Researcher: The target is an Armadillo protein from flowering plants (Mesangiospermae). Its site is a mostly helical surface that mixes hydrophobic, polar and charged residues.

Target sequence: MAIVQNVATQHSQKCCETLVAAGAIKTLLKLIRSVSRSIPDQEVLKHALSTLRNLARYPDLAQVLIDADGSLELIVSEFLRNKEEGYYIASQLLKKLFLTPKGIQTIRSLPALLKRLHNLVDDLKRRVIMEKRNPRSLPGKDHNERRLKEASELLKLITNS

Starting minibinder, 67 residues: DLELQFPFADDFIYILFYLTKSNKKFRKKFKKMLKKFNKKENPDPDDIMEFLKKLLKLIQEIAEESD

Co-folded model of the target and the binder:
């Protein structure tokens, strides 16, 4: 058991590299695109995004993801519209991608997408203010604040590099 | 415990679970693939990797049909 665990840990990155060379990133992006219109396999979407997030731990694989056609547009679009767990997973993935110069350059070349992100931040700010006008402890209040925090952090990464 | 050290094993299992429940073609083909793989009594890491590569191709096929 312990010996098998040590070997698996040492080869974890090579397993990821092998699967990406076999097309894992392209397949996951295609899967995310295909889920979007029907009654949701939100679980499939969530786990596909989480898989991409784990692959992005490795800088070379994060670069493969950034270079994949339309990948940042897709991931940002999912962050913008997914109000459940998916927005948080997409945010974590985007933070990893925006640590790279290519990721920053790519999002800066997409002004319509940047405008949508700014609009989301403005909308969330207004919603949080409205919720605070009658401040009793409401169970849903923290969701908009958490979403605003994630969106603001992403904009800060994009603008401060 | 091997699954804990494969960085996206849990996510992959959940993707397989939902595709098996939601897509009849995926379910039929995946069951055949699994039956063939289970005939191997002692699969080594290369056998596991080849199974995963075939599985990625199946997922891509199903995703392309949804276009």
């Amino acid at each position: 058991m312990a010996i098998v665990q040590n070997v698996a840990t040492q080869h974890s990155q090579k397993c990821c590299e092998t699967l990406v060379a076999a097309g894992a990133i392209k397949t996951l992006l295609k899967l995310i695109r295909s889920v979007s219109r029907s009654i949701p396999d939100q679980e499939v979407l969530k786990h596909a995004l989480s898989t991409l997030r784990n692959l992005a731990r490795y800088p070379d694989l994060a670069q493969v993801l950034i270079d994949a056609d339309g990948s940042l547009e897709l991931i940002v679009s999912e962050f913008l519209r997914n109000k459940e767990e998916g927005y948080y997973i997409a945010s974590q993935l985007l933070k990893k991608l925006f640590l790279t110069p290519k990721g920053i350059q790519t999002i800066r070349s997409l002004p319509a997408l940047l405008k949508r992100l700014h609009n989301l931040v403005d909308d969330l700010k207004r919603r949080v203010i409205m919720e605070k006008r009658n401040p009793r402890s409401l169970p849903g209040k923290d969701h908009n604040e958490r979403r605003l925090k994630e969106a603001s952090e992403l904009l800060k990464l994009i603008t401060n590099s | 415990d091997l699954e804990l050290q494969f960085p996206f094993a849990d996510d992959f299992i959940y993707i397989l679970f939902y595709l098996t429940k939601s897509n009849k073609k995926f379910r039929k083909k995946f069951k055949k693939m699994l039956k063939k793989f289970n005939k191997k009594e002692n699969p080594d890491p290369d056998d596991i990797m080849e199974f995963l590569k075939k599985l990625l191709k199946l997922i891509q096929e199903i995703a392309e049909e949804s276009d």

Modeller: The binder meets this surface through helices 1 and 3. All structures and binding effects here are predictions, so experiments might show something different. Each trial mutates the best design so far, called the reference, and is compared with it.

Researcher: The first trial is Ile15Gln. Binder Ile15, in helix 1, rests against target Leu31, His47 and Ala48. Is binding weaker or stronger?

Modeller: Weaker, by prediction. The binder has no reliable placement, probably because a polar amide suits this largely hydrophobic patch poorly.

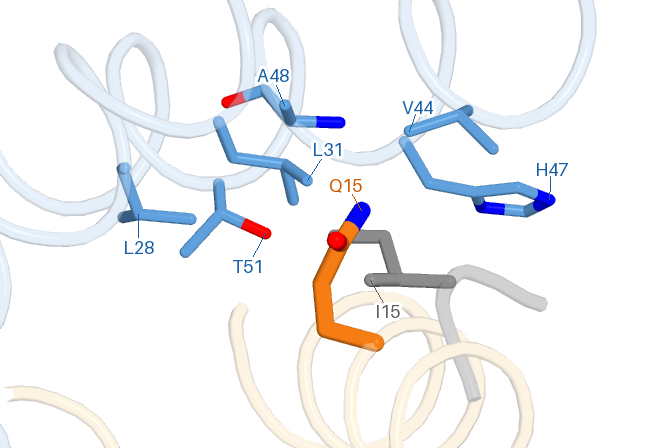
Ile15Gln near target Leu31, His47 and Ala48, with the old side chain gray, the new one orange and target residues blue. Each close-up shows one of several predicted models, with close polar atoms joined by dashes; a bond that most other predictions lack is treated as absent in the text.

Researcher: Binder Asp11, in helix 1, hydrogen-bonds to target His47 and Ser50. Is Asp11Gln worth pursuing?

Modeller: No, it is predicted to bind worse, with no dependable arrangement on the target. The longer, neutral glutamine may fail to reproduce aspartate's hydrogen bonds.

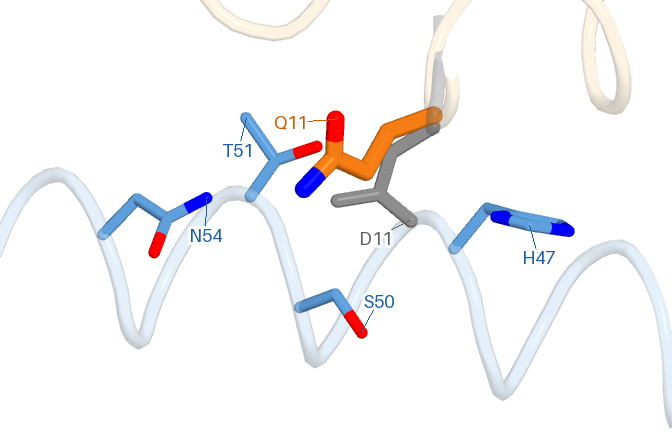
Asp11Gln beside target His47 and Ser50.

Researcher: Binder Phe8, also in helix 1, contacts target Cys16, Leu19, Thr51 and Leu55. Does Phe8Met retain less affinity than the reference?

Modeller: No, predicted affinity is about the same, and the reference stays. Methionine keeps those contacts except Leu19, while binder Gln60 loses its hydrogen bond to target Thr27. An aromatic ring appears unnecessary here.

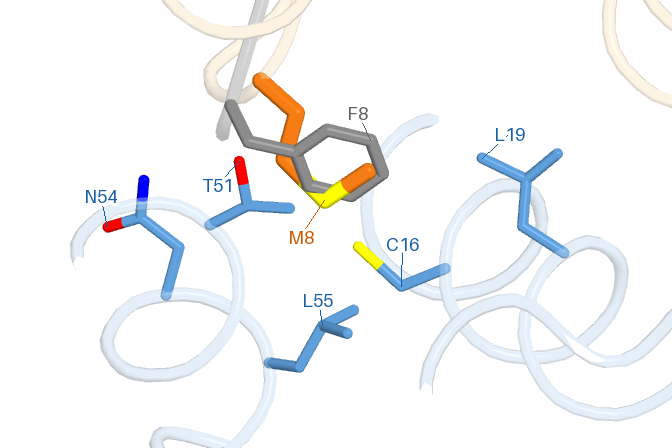
Phe8Met among target Cys16, Leu19, Thr51 and Leu55.

Researcher: Binder Gln5 has no steady contact. In helix 3, Met49 touches target Cys15, Thr18 and Leu19, and Ala63 touches target Lys30. Is binding lower or higher after Gln5Ala + Met49His + Ala63Asp?

Modeller: Lower, as modelled, and the complex is uncertain. Replacing methionine with polar histidine could cost hydrophobic packing, but no mutation can be singled out.

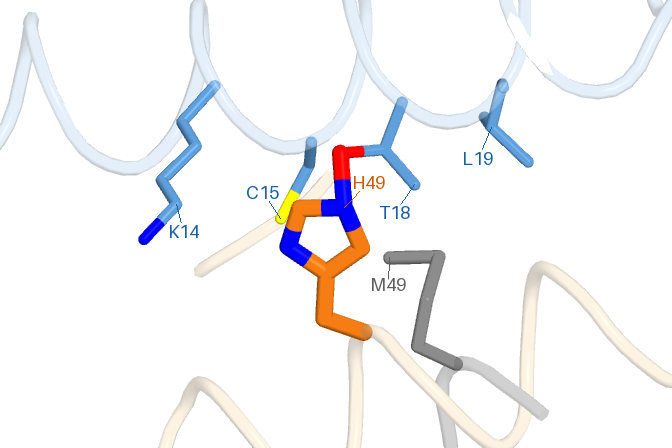
Met49His near target Cys15, Thr18 and Leu19.

Researcher: Leu2Ile + Asp11Ala changes a binder loop residue with no regular partner and the aspartate bonded to target His47 and Ser50. Weaker or stronger?

Modeller: Weaker in the prediction, with no clear docking position. Alanine cannot make those side-chain hydrogen bonds, a likely cause, although Leu2Ile may contribute.

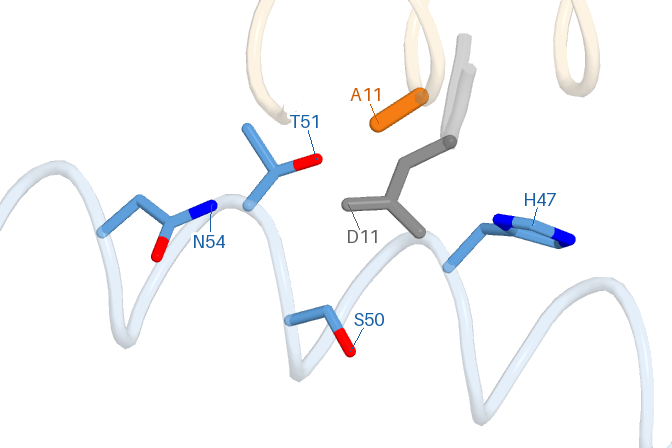
Asp11Ala beside target His47 and Ser50.

Researcher: Binder Tyr14 meets target His47. In helix 3, Leu56 meets target Leu19 and Ala24, and Ile59 meets target Thr27. Is Tyr14Phe + Leu56Ile + Ile59Arg worth pursuing?

Modeller: No, computed binding is worse, and the new contacts cannot be trusted. A long, charged arginine may fit poorly against target Thr27, but the effects are entangled.

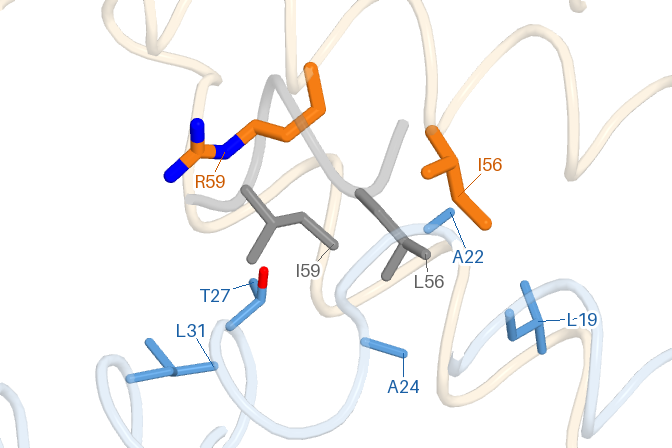
Leu56Ile + Ile59Arg near target Leu19, Ala24 and Thr27.

Researcher: Leu2Val + Asp11Glu + Ser66His changes the same loop residue, the partner of target His47 and Ser50, and a helix 3 serine that grazes target Ser34. Does it retain less affinity?

Modeller: Yes, less is predicted, and its placement is unresolved. Glutamate keeps the charge but reaches farther, so length may matter at binder position 11, though the accompanying mutations leave doubt.

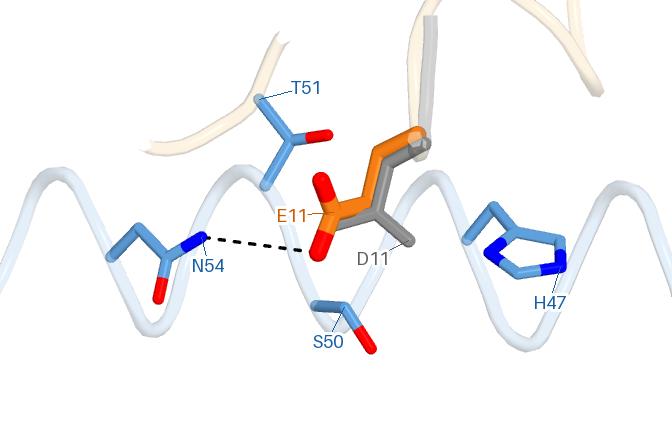
Asp11Glu beside target His47 and Ser50.

Researcher: Binder Ala63 lies against target Lys30. Is binding lower or higher after Ala63Gln?

Modeller: Higher, by prediction, and this becomes the reference. Glutamine keeps that contact and hydrogen-bonds to the backbone of target Thr27, which plausibly explains the gain. Binder Gln60 also gains a bond to the backbone of target Ala22, and binder Lys53 reaches target Thr18, while binder Glu64 stops packing against target Lys30.

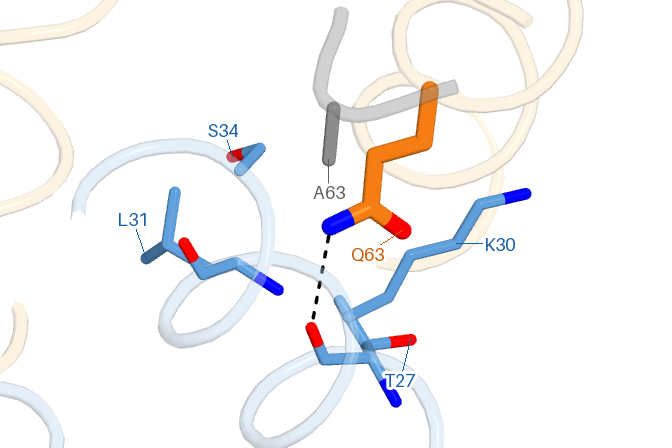
Ala63Gln near target Thr27 and Lys30.

Researcher: Binder Leu56 now touches target Leu19, Ala24 and Thr27. Weaker or stronger with Leu56Ile alone?

Modeller: Stronger, as computed, so it is carried forward. Isoleucine trades target Thr27 for Ala22 and Gly23, and its branching may fit this arrangement better. Binder Tyr14 adds target Glu43 and Val44, and binder Gln60 bonds to the backbone of target Gly23. A mutation from a losing combination can still help alone.

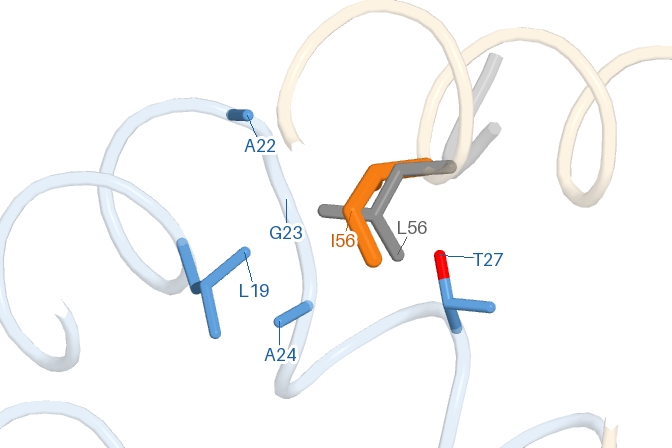
Leu56Ile among target Leu19, Ala22, Gly23 and Ala24.

Researcher: Binder Gln63 bonds to the backbone of target Thr27 and rests against that residue and Lys30. Is Gln63Trp worth pursuing?

Modeller: No, it is predicted to bind far worse, and no convincing complex emerges. The bulky ring probably sacrifices the hydrogen bond and crowds the target helix.

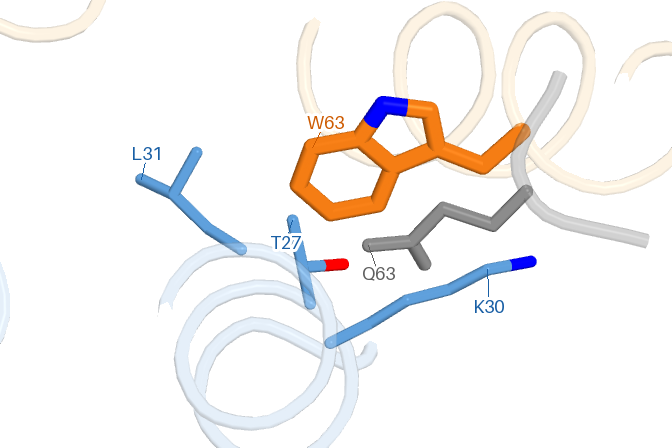
Gln63Trp near target Thr27, Lys30 and Leu31.

Researcher: Binder Asp11 bonds to target His47 and Ser50, Ile15 covers the patch around target Leu31, and Met49 touches target Cys15 and Thr18. Does Asp11Tyr + Ile15Met + Met49Gln retain less affinity?

Modeller: Yes, far less by prediction, with no reliable placement. Losing aspartate fits the earlier trials, but disturbed packing at either other position could add to the cost.

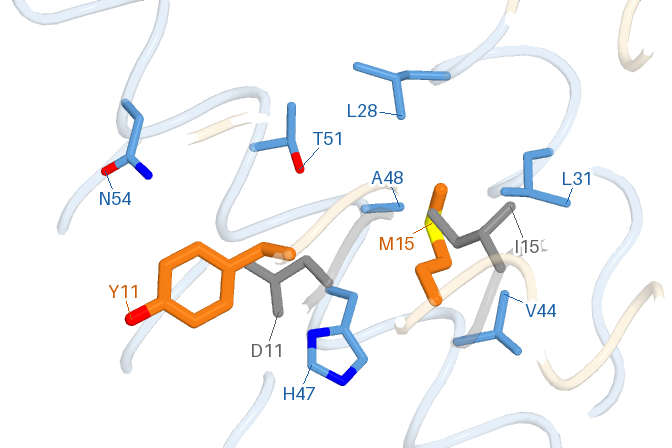
Asp11Tyr + Ile15Met near target Leu31, His47 and Ala48.

Researcher: Binder Tyr14 spans target Glu43, Val44 and His47. Is binding lower or higher after Tyr14Thr?

Modeller: Lower, as modelled. Threonine keeps target Glu43 and His47, even hydrogen-bonding to the histidine, but loses Val44. Binder Phe12 gains target Leu19. In this arrangement, the additions may not repay the loss of the ring's broad surface.

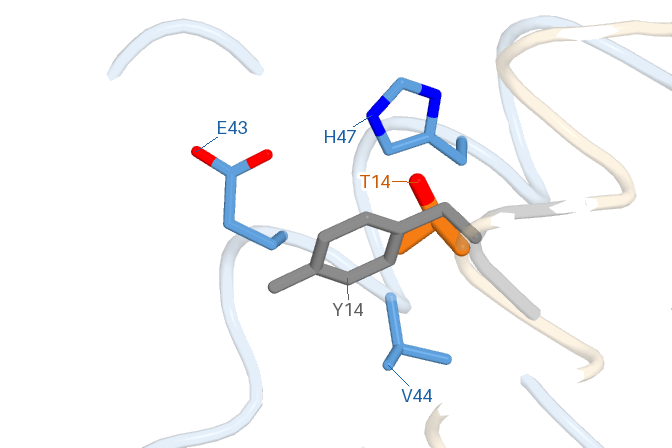
Tyr14Thr beside target Glu43, Val44 and His47.

Researcher: Binder Glu64, in helix 3, only brushes target Lys30. Weaker or stronger with Glu64Arg?

Modeller: Predicted binding is weaker. Arginine also just brushes the lysine, and binder Tyr18 gains target Val35, so contacts do not explain it. Repulsion between positive charges is one possibility.

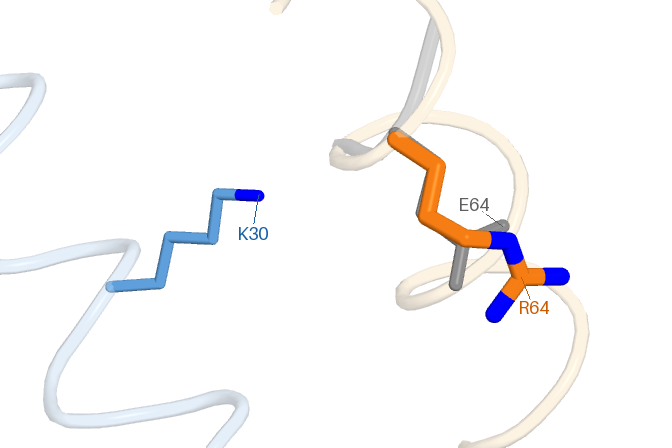
Glu64Arg near target Lys30.

Researcher: Binder Gln60, in helix 3, hydrogen-bonds to target Thr27 and the backbone of Ala22 and Gly23. Is Gln60Met worth pursuing?

Modeller: Not for binding, which is computed to be about unchanged, so glutamine stays. Methionine loses those bonds and leans on target Thr27. Hydrogen bonds may bring little net benefit when water can supply them too.

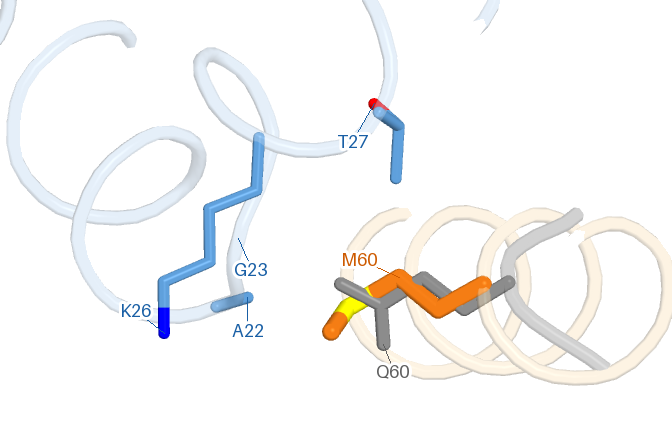
Gln60Met near target Ala22, Gly23 and Thr27.

Researcher: Binder Phe8 now contacts target Leu19, Thr51 and Leu55. Does Phe8Tyr retain less affinity?

Modeller: Yes, much less is predicted. Tyrosine exchanges those partners for target Asn54, suggesting that its hydroxyl is hard to bury in this largely nonpolar spot. Binder Gln60 also loses its bond to target Ala22, while binder Tyr18 gains target Val35.

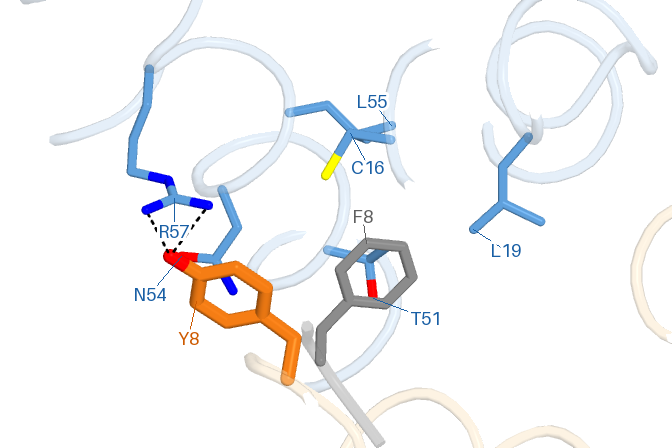
Phe8Tyr among target Leu19, Thr51, Asn54 and Leu55.

Researcher: Phe8Leu + Pro45Ser changes that same phenylalanine and a helix 3 proline touching target His11. Is binding lower or higher?

Modeller: Higher in the prediction, and both mutations enter the reference. Yet binder Leu8 only skims target Thr51, and Ser45 hardly reaches target Lys14. Binder Met49 gains that lysine, while Gln60 loses its bond to target Gly23. These contacts do not explain the gain, and neither mutation can take sole credit.

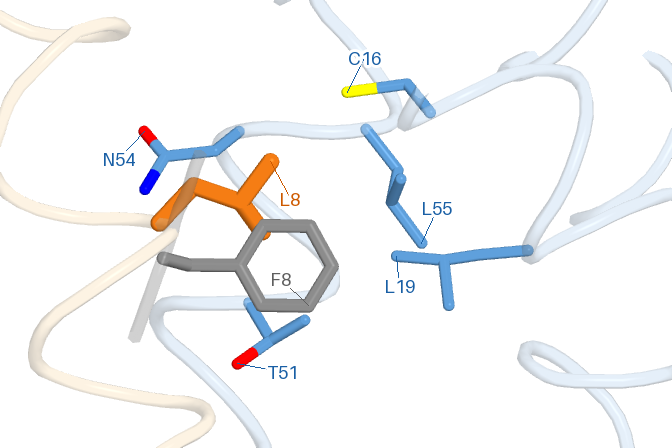
Phe8Leu among target Leu19, Thr51 and Leu55.

Researcher: Binder Tyr18, in helix 1, touches target Asp41 and Val44. In helix 3, Glu50 has no lasting contact, and Ile56 meets target Leu19, Ala22, Gly23 and Ala24. Weaker or stronger with Tyr18Val + Glu50Asp + Ile56Leu?

Modeller: Far stronger, as predicted, making this the reference. Val18 keeps the same partners, Asp50 still has none, and the restored Leu56 meets target Ala22, Ala24 and Thr27. The binder shifts, bringing its Gln5 against target Cys15 and its Phe12 against target Leu19 and Thr51. Its Tyr14 leaves target Glu43 and Val44, and its Gln63 stops packing against target Thr27.

The smaller valine might allow better seating, but no mutation is isolated. The preferred shape at position 56 may depend on its surroundings.

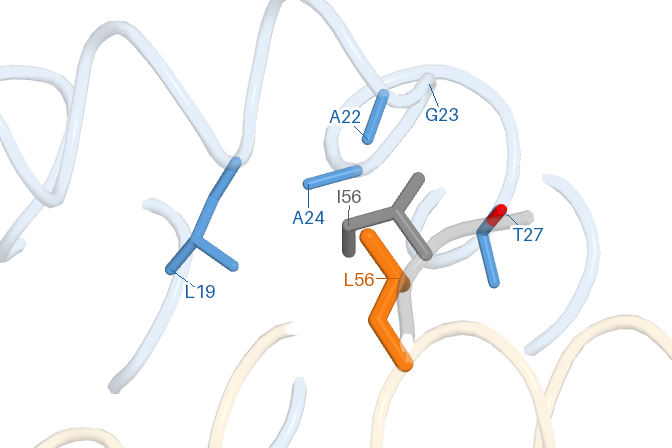
Ile56Leu near target Ala22, Ala24 and Thr27.

Researcher: Binder Tyr14 touches target His47, Lys36 in helix 2 has no steady partner, and Leu52 in helix 3 touches target Leu19. Is Tyr14Ala + Lys36Asp + Leu52Ala worth pursuing?

Modeller: Not for binding, which is predicted to be about the same, so the reference stands. Ala14 still touches target His47, Ala52 scarcely reaches target Leu19, and binder Gln63 gains target Leu31. The tyrosine ring may matter less since the shift, though opposing effects could also cancel.

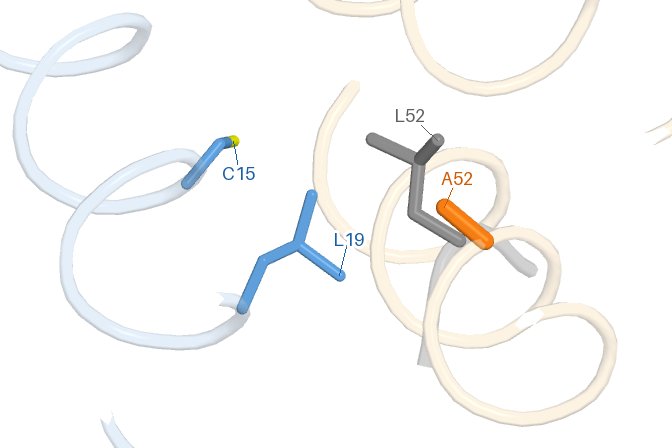
Leu52Ala near target Cys15 and Leu19.

Researcher: Which design is best overall?

Modeller: The one carrying Phe8Leu + Tyr18Val + Pro45Ser + Glu50Asp + Ala63Gln. It is predicted to bind far better than the start, and its interface is modelled with confidence.

Final sequence: DLELQFPLADDFIYILFVLTKSNKKFRKKFKKMLKKFNKKENPDSDDIMDFLKKLLKLIQEIQEESD

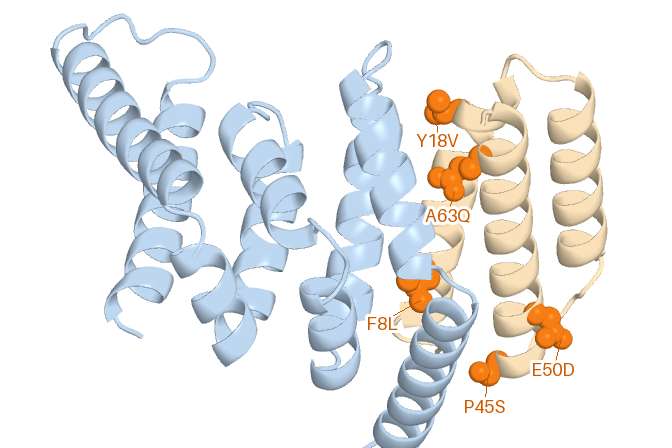
The final complex, with the target pale blue, the binder pale orange and side chains that differ from the start as orange spheres.

Researcher: What does this target want from a binder?

Modeller: On binder helix 1, the predictions favor a short, acidic Asp11 for target His47 and Ser50, and a hydrophobic Ile15 for target Leu31, His47 and Ala48. Position 8 suits a nonpolar side chain, while Phe12 and Val18 extend the packing.

On helix 3, they favor Gln63, whose amide reaches the backbone of target Thr27. Hydrophobic Met49, Leu56 and Ile59 line the target from Lys14 to Thr27, although the roles of positions 49 and 59 are never isolated.

At the edges of the final model, binder Glu3 and Asp67 form salt bridges with target Arg57 and Lys30, respectively. Binder Leu4 nestles against target Ser12, Asn54, Arg57 and Tyr58, and binder Ser45 hydrogen-bonds to target His11. None of these is tested alone.

The predictions argue against replacing binder Asp11, putting polar groups at 8 or 15, tryptophan at 63 or arginine at 64. They tolerate methionine at 60, while the value of a large side chain at 14 seems to depend on how the binder sits.